# Side-chain replacements in a minibinder for a DUF488 domain-containing protein

The target is a DUF488 domain-containing protein, and the binder is a 64-residue miniprotein.

Target sequence: MTSSPSLVSVGYEGRDVDQLIRALKTHDVQALVDVRLTPISRKKGMSKSALRDALEAAGIRYVHHRELGNPKDNRDEFRKGVPASRDRYRAIVEGDTAAPALKHVMELLDEGTVALLCFERDHSQCHRDIVADVLLEGSNIDLVCV

Starting design: QHYPIPYPRSPLVVAMAQLVKASGDMEAFELYLRFLKAWRAAGGGKEQKKAKQKAKKKQKKQQQ

Predicted complex (target, then binder):
Amino acid sequence: MTSSPSLVSVGYEGRDVDQLIRALKTHDVQALVDVRLTPISRKKGMSKSALRDALEAAGIRYVHHRELGNPKDNRDEFRKGVPASRDRYRAIVEGDTAAPALKHVMELLDEGTVALLCFERDHSQCHRDIVADVLLEGSNIDLVCV
Amino acid sequence: QHYPIPYPRSPLVVAMAQLVKASGDMEAFELYLRFLKAWRAAGGGKEQKKAKQKAKKKQKKQQQ
Repeated sequence: MTSSPSLVSVGYEGRDVDQLIRALKTHDVQALVDVRLTPISRKKGMSKSALRDALEAAGIRYVHHRELGNPKDNRDEFRKGVPASRDRYRAIVEGDTAAPALKHVMELLDEGTVALLCFERDHSQCHRDIVADVLLEGSNIDLVCV
Repeated sequence: QHYPIPYPRSPLVVAMAQLVKASGDMEAFELYLRFLKAWRAAGGGKEQKKAKQKAKKKQKKQQQ
């Protein structure tokens, strides 16, 4: 039996944990992949441990891949769309350190719908944009931005 | 509802990825990523970029 999974792009900007989980359930997300380099947030429930506990209580698997994170000194430029910042991050995703994390996410996608999580609500302002590009170029799955 | 983003793909890239996944080999996957990098440097992925920009415009406004 084969499922037809999707890749979901989601940010927690402007959302509380309940709103995030509701969106994930609406899209049948089986696993959320947290691509923050440092998964710490002042927003209640969005730091790694709290988010993991809330997601797993809701039946959603939590995975953190810091190898897919965007360096802190690259984030402002990335949000602004500076081409060099996108090239810098793409080199990280296509490098050897990120490869095992990408392979793991592709394996999760074989099992069901996966969400990529970072802060920005807008897909194009977050490095998850580039992670999605790499994952989708070799697959026949759809991207859904939430 | 939702806005599925059409994602035009190169049949070559999809075929390479399928072979790599079937192998289960990490070295093969790393080689695939090197191929993907070279493919993009030669201009690959332009149709995909256009599709994402179009879908982003739809998501921002009315179409529900």

All structures here are models of the target and binder together, and every binding outcome is a prediction, not a measurement.

The binder begins with a short strand, whose Ile5 pairs backbone to backbone with target Leu143. In the following loop, Tyr7 hydrogen-bonds to target Asp133. The first helix passes over target Glu137 and Gly138. The second lays Met26, Phe29 and Leu33 along the target helix bearing Ala99, and its Arg40 forms a salt bridge with target Glu137. From the third helix, Lys52 reaches target Asp129 and Asp133.

Each variant is compared with the parent sequence, the best design up to that point.

## Tyr3 to Phe and Lys56 to Asn

These replacements are predicted to be harmless, and the parent sequence stays. Either ring at binder position 3 only grazes the target strand around Cys145. Asn56 gives up the lysine's hydrogen bond to target Ser124, which suggests that this bond contributes little.

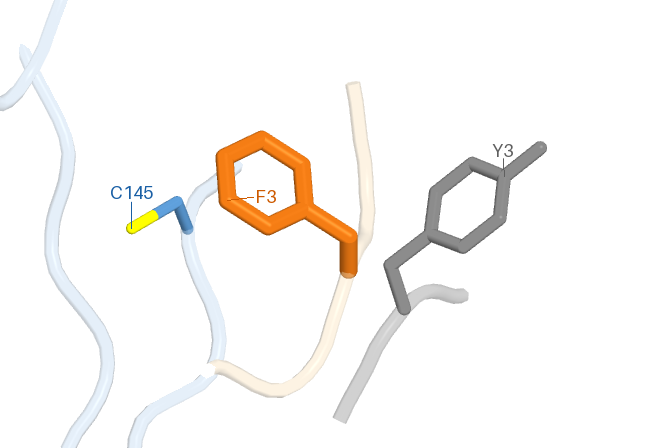
Tyr3 to Phe beside target Cys145, with the old side chain gray, the new one orange and the target blue. These views use one predicted model apiece and draw its polar contacts as dashes; the text counts only contacts that most of the models share.

## Ile5 to Met and Lys60 to Asn

The prediction is again neutral, so neither replacement is kept. Met5 preserves the backbone bond to target Leu143 and the packing against Leu143 and Cys145, as suits another hydrophobic side chain. Binder position 60, in the third helix, has no lasting contact in either form.

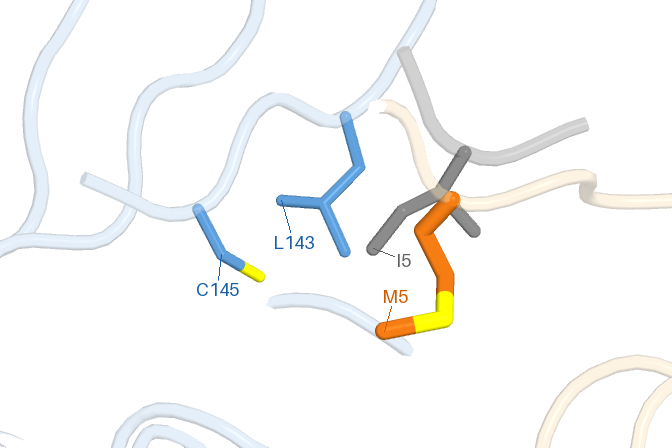
Ile5 to Met with target Leu143 and Cys145.

## Leu33 to Phe and Lys52 to His

This variant is predicted to be harmless and is not carried forward. The larger Phe33 reaches beyond target Ala99 and Leu102 to Met106 and Val134, but binder Phe29 loses some of its own packing. His52 trades the lysine's salt bridges for contact with target Leu143. Gains and losses may simply cancel.

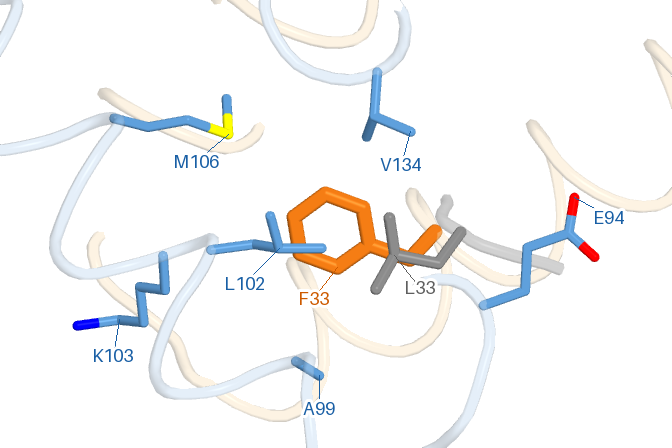
Leu33 to Phe among target residues including Ala99, Leu102, Met106 and Val134.

## Val13 to Asp and Gly45 to Tyr

Together these are predicted to be very harmful, and they are dropped. The variant has no reliable modeled placement on the target. Val13 rests against target Glu137 in the parent sequence, so aspartate would plausibly be repelled. Gly45 makes no stable target contact, but tyrosine could distort its loop.

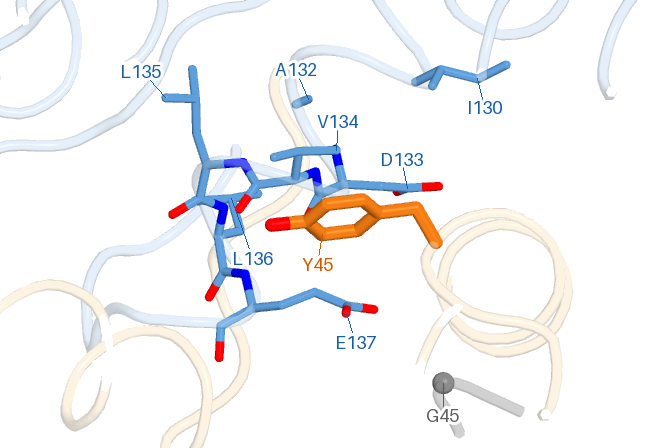
Gly45 to Tyr, overlaid on the parent sequence's pose, with target Ile130 and Ala132 through Glu137.

## Glu30 to Asp and Lys37 to Arg

Predicted binding is essentially unchanged, leaving the parent sequence in place. Both replacements lie in the second helix and preserve charge. Glu30 sits close to the similarly charged target Asp96, whereas Asp30 just brushes Ala99. Arg37 still leans on target Glu94 and adds a hydrogen bond to its backbone, without evident benefit.

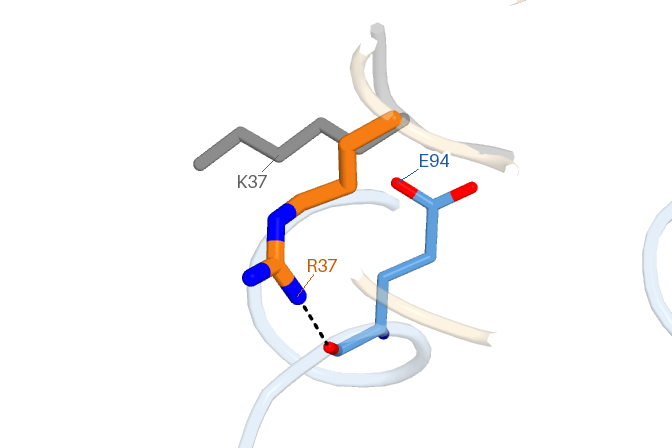
Lys37 to Arg beside target Glu94.

## Pro4 to Val and Glu30 to Ile

This pair is predicted to be very helpful, and the variant becomes the parent sequence. Pro4 hardly meets the target, while Val4 packs against target Asp142, and valine generally suits a strand better than proline. Ile30 makes only light contact but removes the negative charge near target Asp96.

Nearby, binder His2 gains packing on target His27 and Val144, and Tyr7 gains a backbone bond with target Asn140. A better-seated strand and reduced repulsion are both plausible explanations, and this variant cannot separate them.

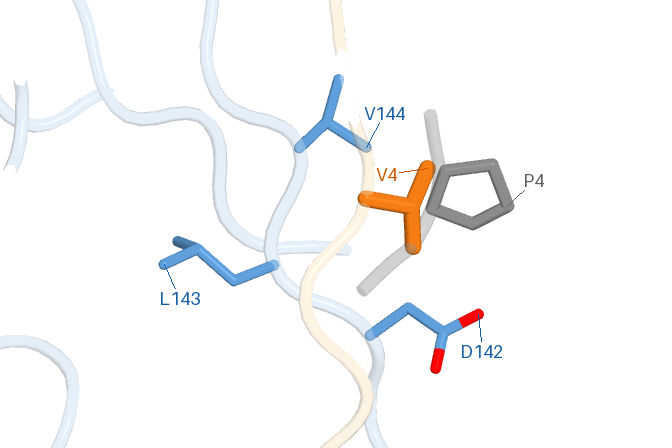
Pro4 to Val with target Asp142, Leu143 and Val144.

## Ile5 to Leu and Phe29 to Val

These replacements are predicted to be harmless, and neither is adopted. Leu5 makes the same contacts as isoleucine. Val29 keeps target Lys103 but loses the ring's packing on Ala99, Leu102 and Met106. Binder Leu36 now packs on target Val134, which may partly compensate.

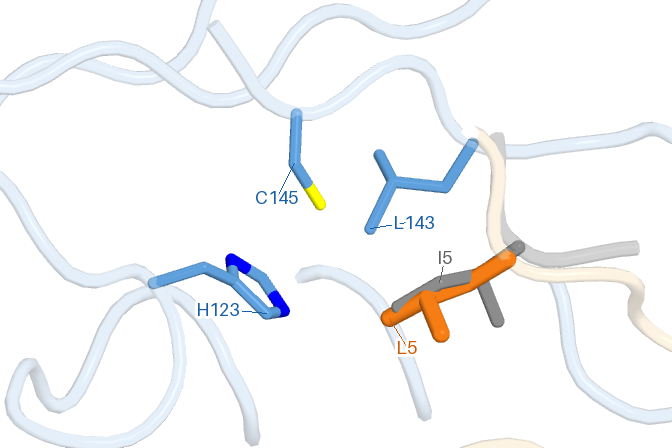
Ile5 to Leu with target His123, Leu143 and Cys145.

## Pro6 to Asn and Phe29 to Trp

The predicted effect is harmful, so the parent sequence stands. Asn6, just past the strand, hydrogen-bonds to target Asp142, which proline only skims. Trp29 retains the phenylalanine's packing and bonds to the backbone of target Ala99. These gains do not explain the result, although the larger ring might shift the binder: Tyr7 and Ser10 lose backbone bonds to target Asn140 and Gly138.

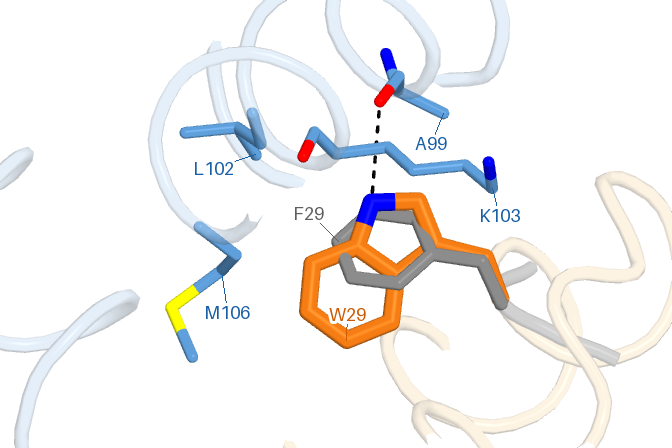
Phe29 to Trp with target Ala99, Leu102, Lys103 and Met106.

## Tyr3 to Arg and Asp25 to Lys

This variant is predicted to be strongly harmful and is set aside. In the parent sequence, Tyr3 now pairs with and packs on target Cys145, and Arg3 does both too. Binder position 25, in a loop, stays at the margin of target Lys103. Turning it positive could introduce repulsion, but the direct contacts leave the loss unexplained.

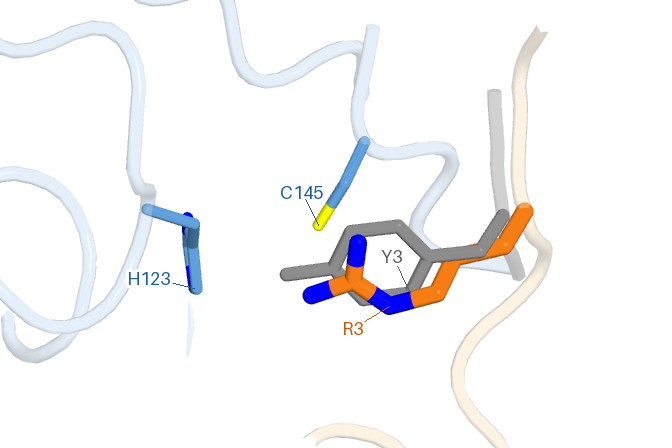
Tyr3 to Arg with target His123 and Cys145.

## Tyr7 to Trp and Leu36 to Ile

A very harmful effect is predicted, and the replacements are discarded. Tyr7 hydrogen-bonds to target Asp133 and packs against Asp133, Leu136, Glu137 and Leu143. Trp7 loses that bond and the packing on Glu137 and Leu143, and its backbone bond moves from target Asn140 to Asp142. Ile36 shifts from the edge of target Val134 onto Glu137. The bulkier ring probably fits poorly, though Ile36 may contribute.

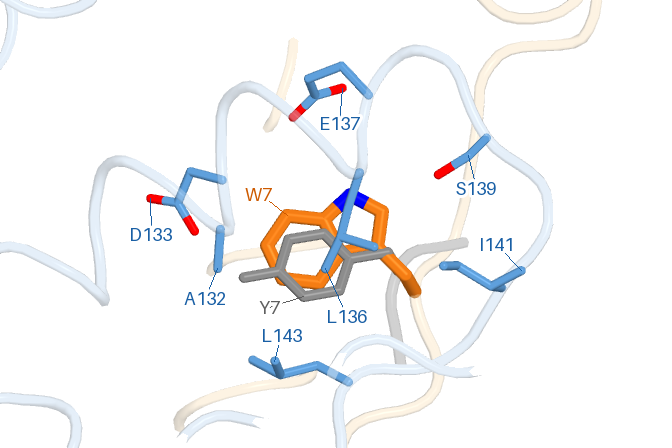
Tyr7 to Trp among target residues including Asp133, Leu136, Glu137 and Leu143.

## Phe29 to Val and Ile30 to Asp

The combination is predicted to be severely harmful and is not kept. No dependable bound arrangement emerges. Val29 is tolerated earlier alongside Leu5, which casts suspicion on returning an acid near target Asp96. Asp30 is neutral earlier too, but there it replaces another acid. Weaker packing and renewed repulsion may compound each other.

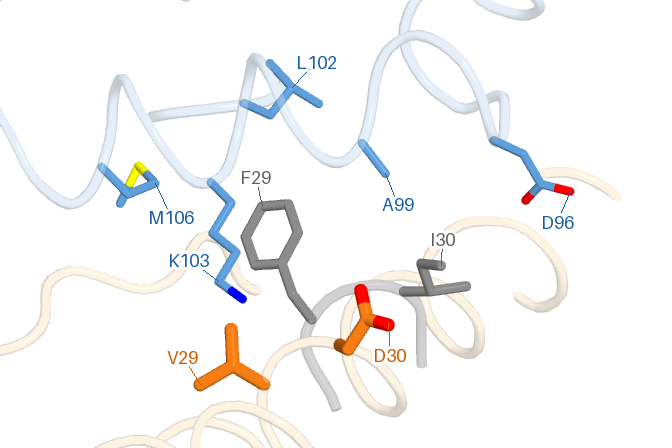
Phe29 to Val and Ile30 to Asp with target Asp96, Ala99, Leu102, Lys103 and Met106.

## Tyr7 to Met and Arg40 to Tyr

These too are predicted to be very harmful, and the parent sequence remains. Met7 packs on target Leu136 and Leu143 but has no hydroxyl for Asp133. Tyr40 still touches target Arg90 and relieves the like-charge pairing there, yet forfeits the salt bridge with Glu137. Either lost polar interaction could account for the decline.

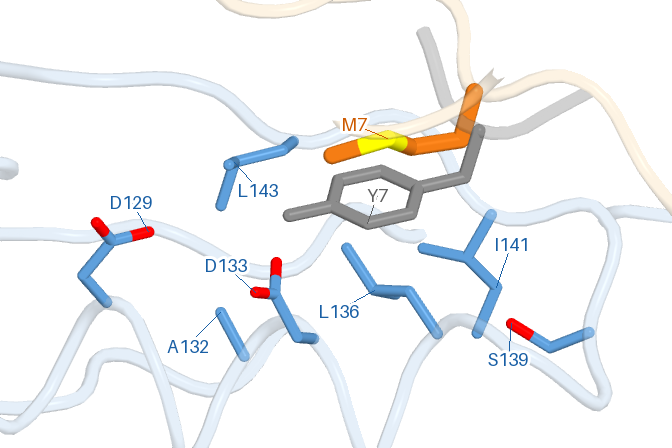
Tyr7 to Met among target residues including Asp133, Leu136 and Leu143.

## Tyr7 to Trp and Val13 to Tyr

The prediction for this variant is strongly harmful, so it goes no further. Its position on the target cannot be modeled with confidence. Trp7 again removes the hydroxyl that serves target Asp133. Val13 lies against target Gly138 in this parent sequence, where a tyrosine ring may lack room.

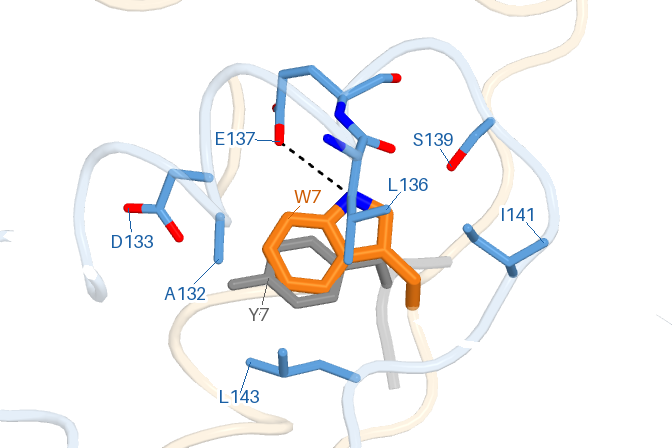
Tyr7 to Trp with surrounding target residues including Asp133, Leu136, Glu137 and Leu143.

## Pro6 to Arg and Gln48 to Thr

These replacements are predicted to be helpful, giving a new parent sequence. Arg6 turns proline's glancing contact with target Asp142 into packing and a salt bridge. In the third helix, Thr48 packs on and hydrogen-bonds to target Glu137, which glutamine scarcely reaches. Both suit acidic partners, and either could supply the gain.

The backbone bonds from binder Tyr7 and Ser10 disappear here too, so their loss alone is unlikely to explain the earlier setbacks.

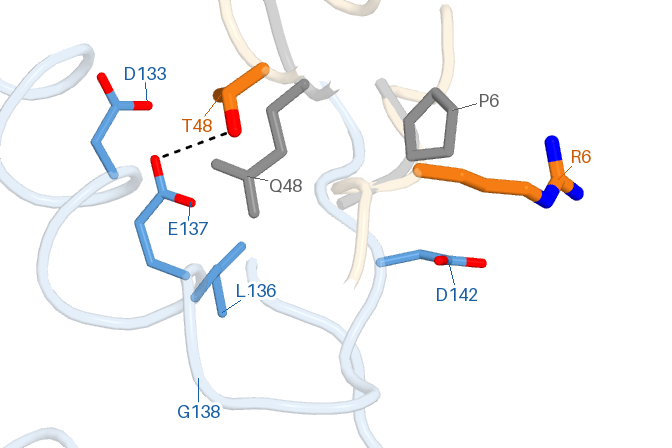
Gln48 to Thr and Pro6 to Arg with target residues including Glu137 and Asp142.

## Val13 to Glu and Arg40 to Glu

This pair is predicted to be very harmful and is left behind. The modeling finds no convincing bound position. In the parent sequence, Val13 packs on target Glu137, and Arg40 forms salt bridges with target Glu94 and Glu137. Placing glutamates at both positions likely replaces attraction with repulsion.

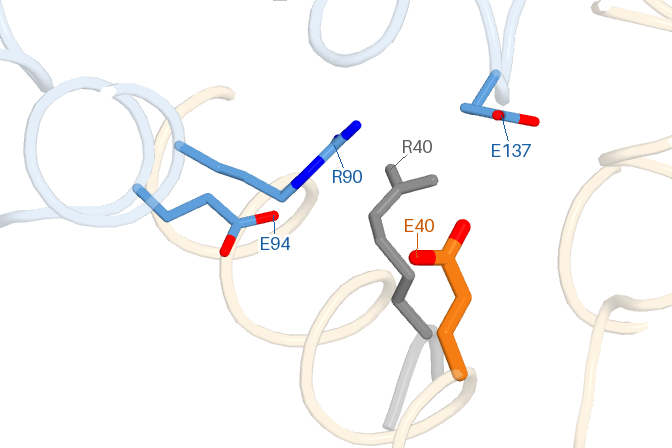
Arg40 to Glu, overlaid on the parent sequence's pose, with target Arg90, Glu94 and Glu137.

## Tyr3 to Asn and Val13 to Ile

A strongly harmful outcome is predicted, and the parent sequence is retained. Asn3 keeps the backbone bond to target Cys145 but loses the ring's packing. Ile13, although larger than valine, only grazes target Glu137 and Gly138. Both sites appear to fit less closely, and their effects cannot be separated.

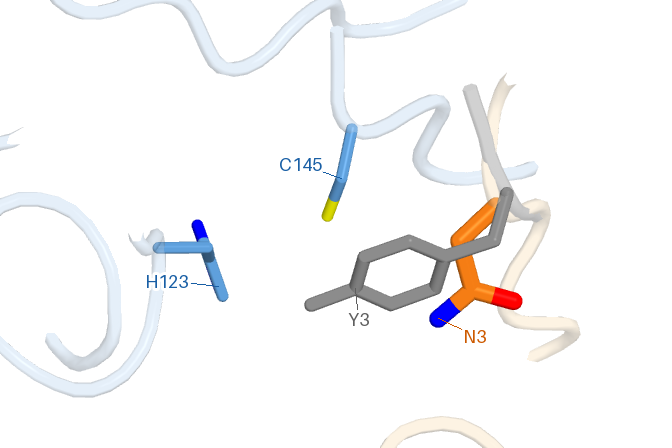
Tyr3 to Asn with target His123 and Cys145.

## Tyr3 to Glu and Lys37 to Glu

The variant is predicted to be harmful and is not adopted. Like asparagine, Glu3 holds the backbone bond to target Cys145 without packing against it. Lys37 only brushes target Glu94, but Glu37 brings a like charge close to it. Lost packing, repulsion or both may be responsible.

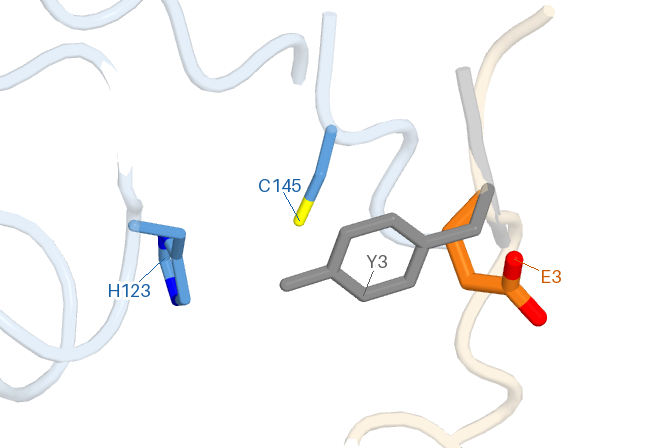
Tyr3 to Glu with target His123 and Cys145.

## The best design

The best design carries Pro4 to Val, Pro6 to Arg, Glu30 to Ile and Gln48 to Thr. Its predicted binding is far better than the starting design's, and its interface is modeled with confidence.

Final sequence: QHYVIRYPRSPLVVAMAQLVKASGDMEAFILYLRFLKAWRAAGGGKETKKAKQKAKKKQKKQQQ

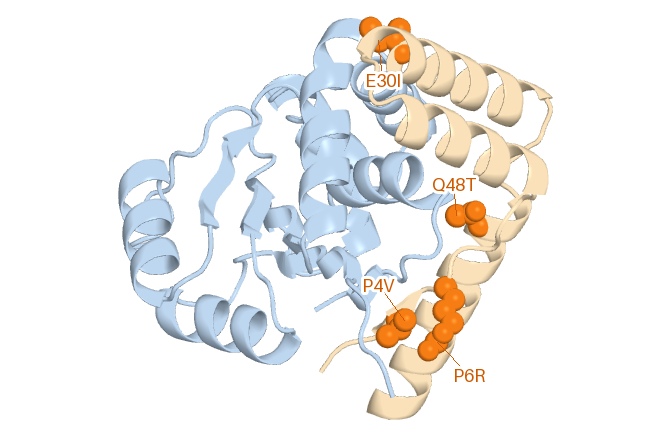
The whole final complex, with the target pale blue, the binder pale orange and the side chains that differ from the start as orange spheres.

## What the predictions favor for this target

Because the replacements come in pairs, these preferences are inferences. The predictions favor a binder strand paired with target Leu143 and Cys145, with an aromatic residue at binder position 3, valine at 4 and a hydrophobic residue at 5. They also favor Tyr7, which combines packing with a hydrogen bond to target Asp133, and a compact Val13. Every variant altering Tyr7 or Val13 is predicted to be very harmful.

Binder positions 26, 29 and 33 supply hydrophobic packing along the target helix from Ala99 to Met106. Some size variation is tolerated at 29 and 33, but added bulk brings no predicted gain.

Much of the remaining target surface is acidic. The favored partners are binder Arg6 for target Asp142, Arg40 for Glu94 and Glu137, Thr48 for Glu137, and an uncharged Ile30 near Asp96. The predictions argue against acids at binder positions 13, 30, 37 and 40, against trading the ring at 3 for a charged or small polar side chain, and against putting lysine at 25 near target Lys103.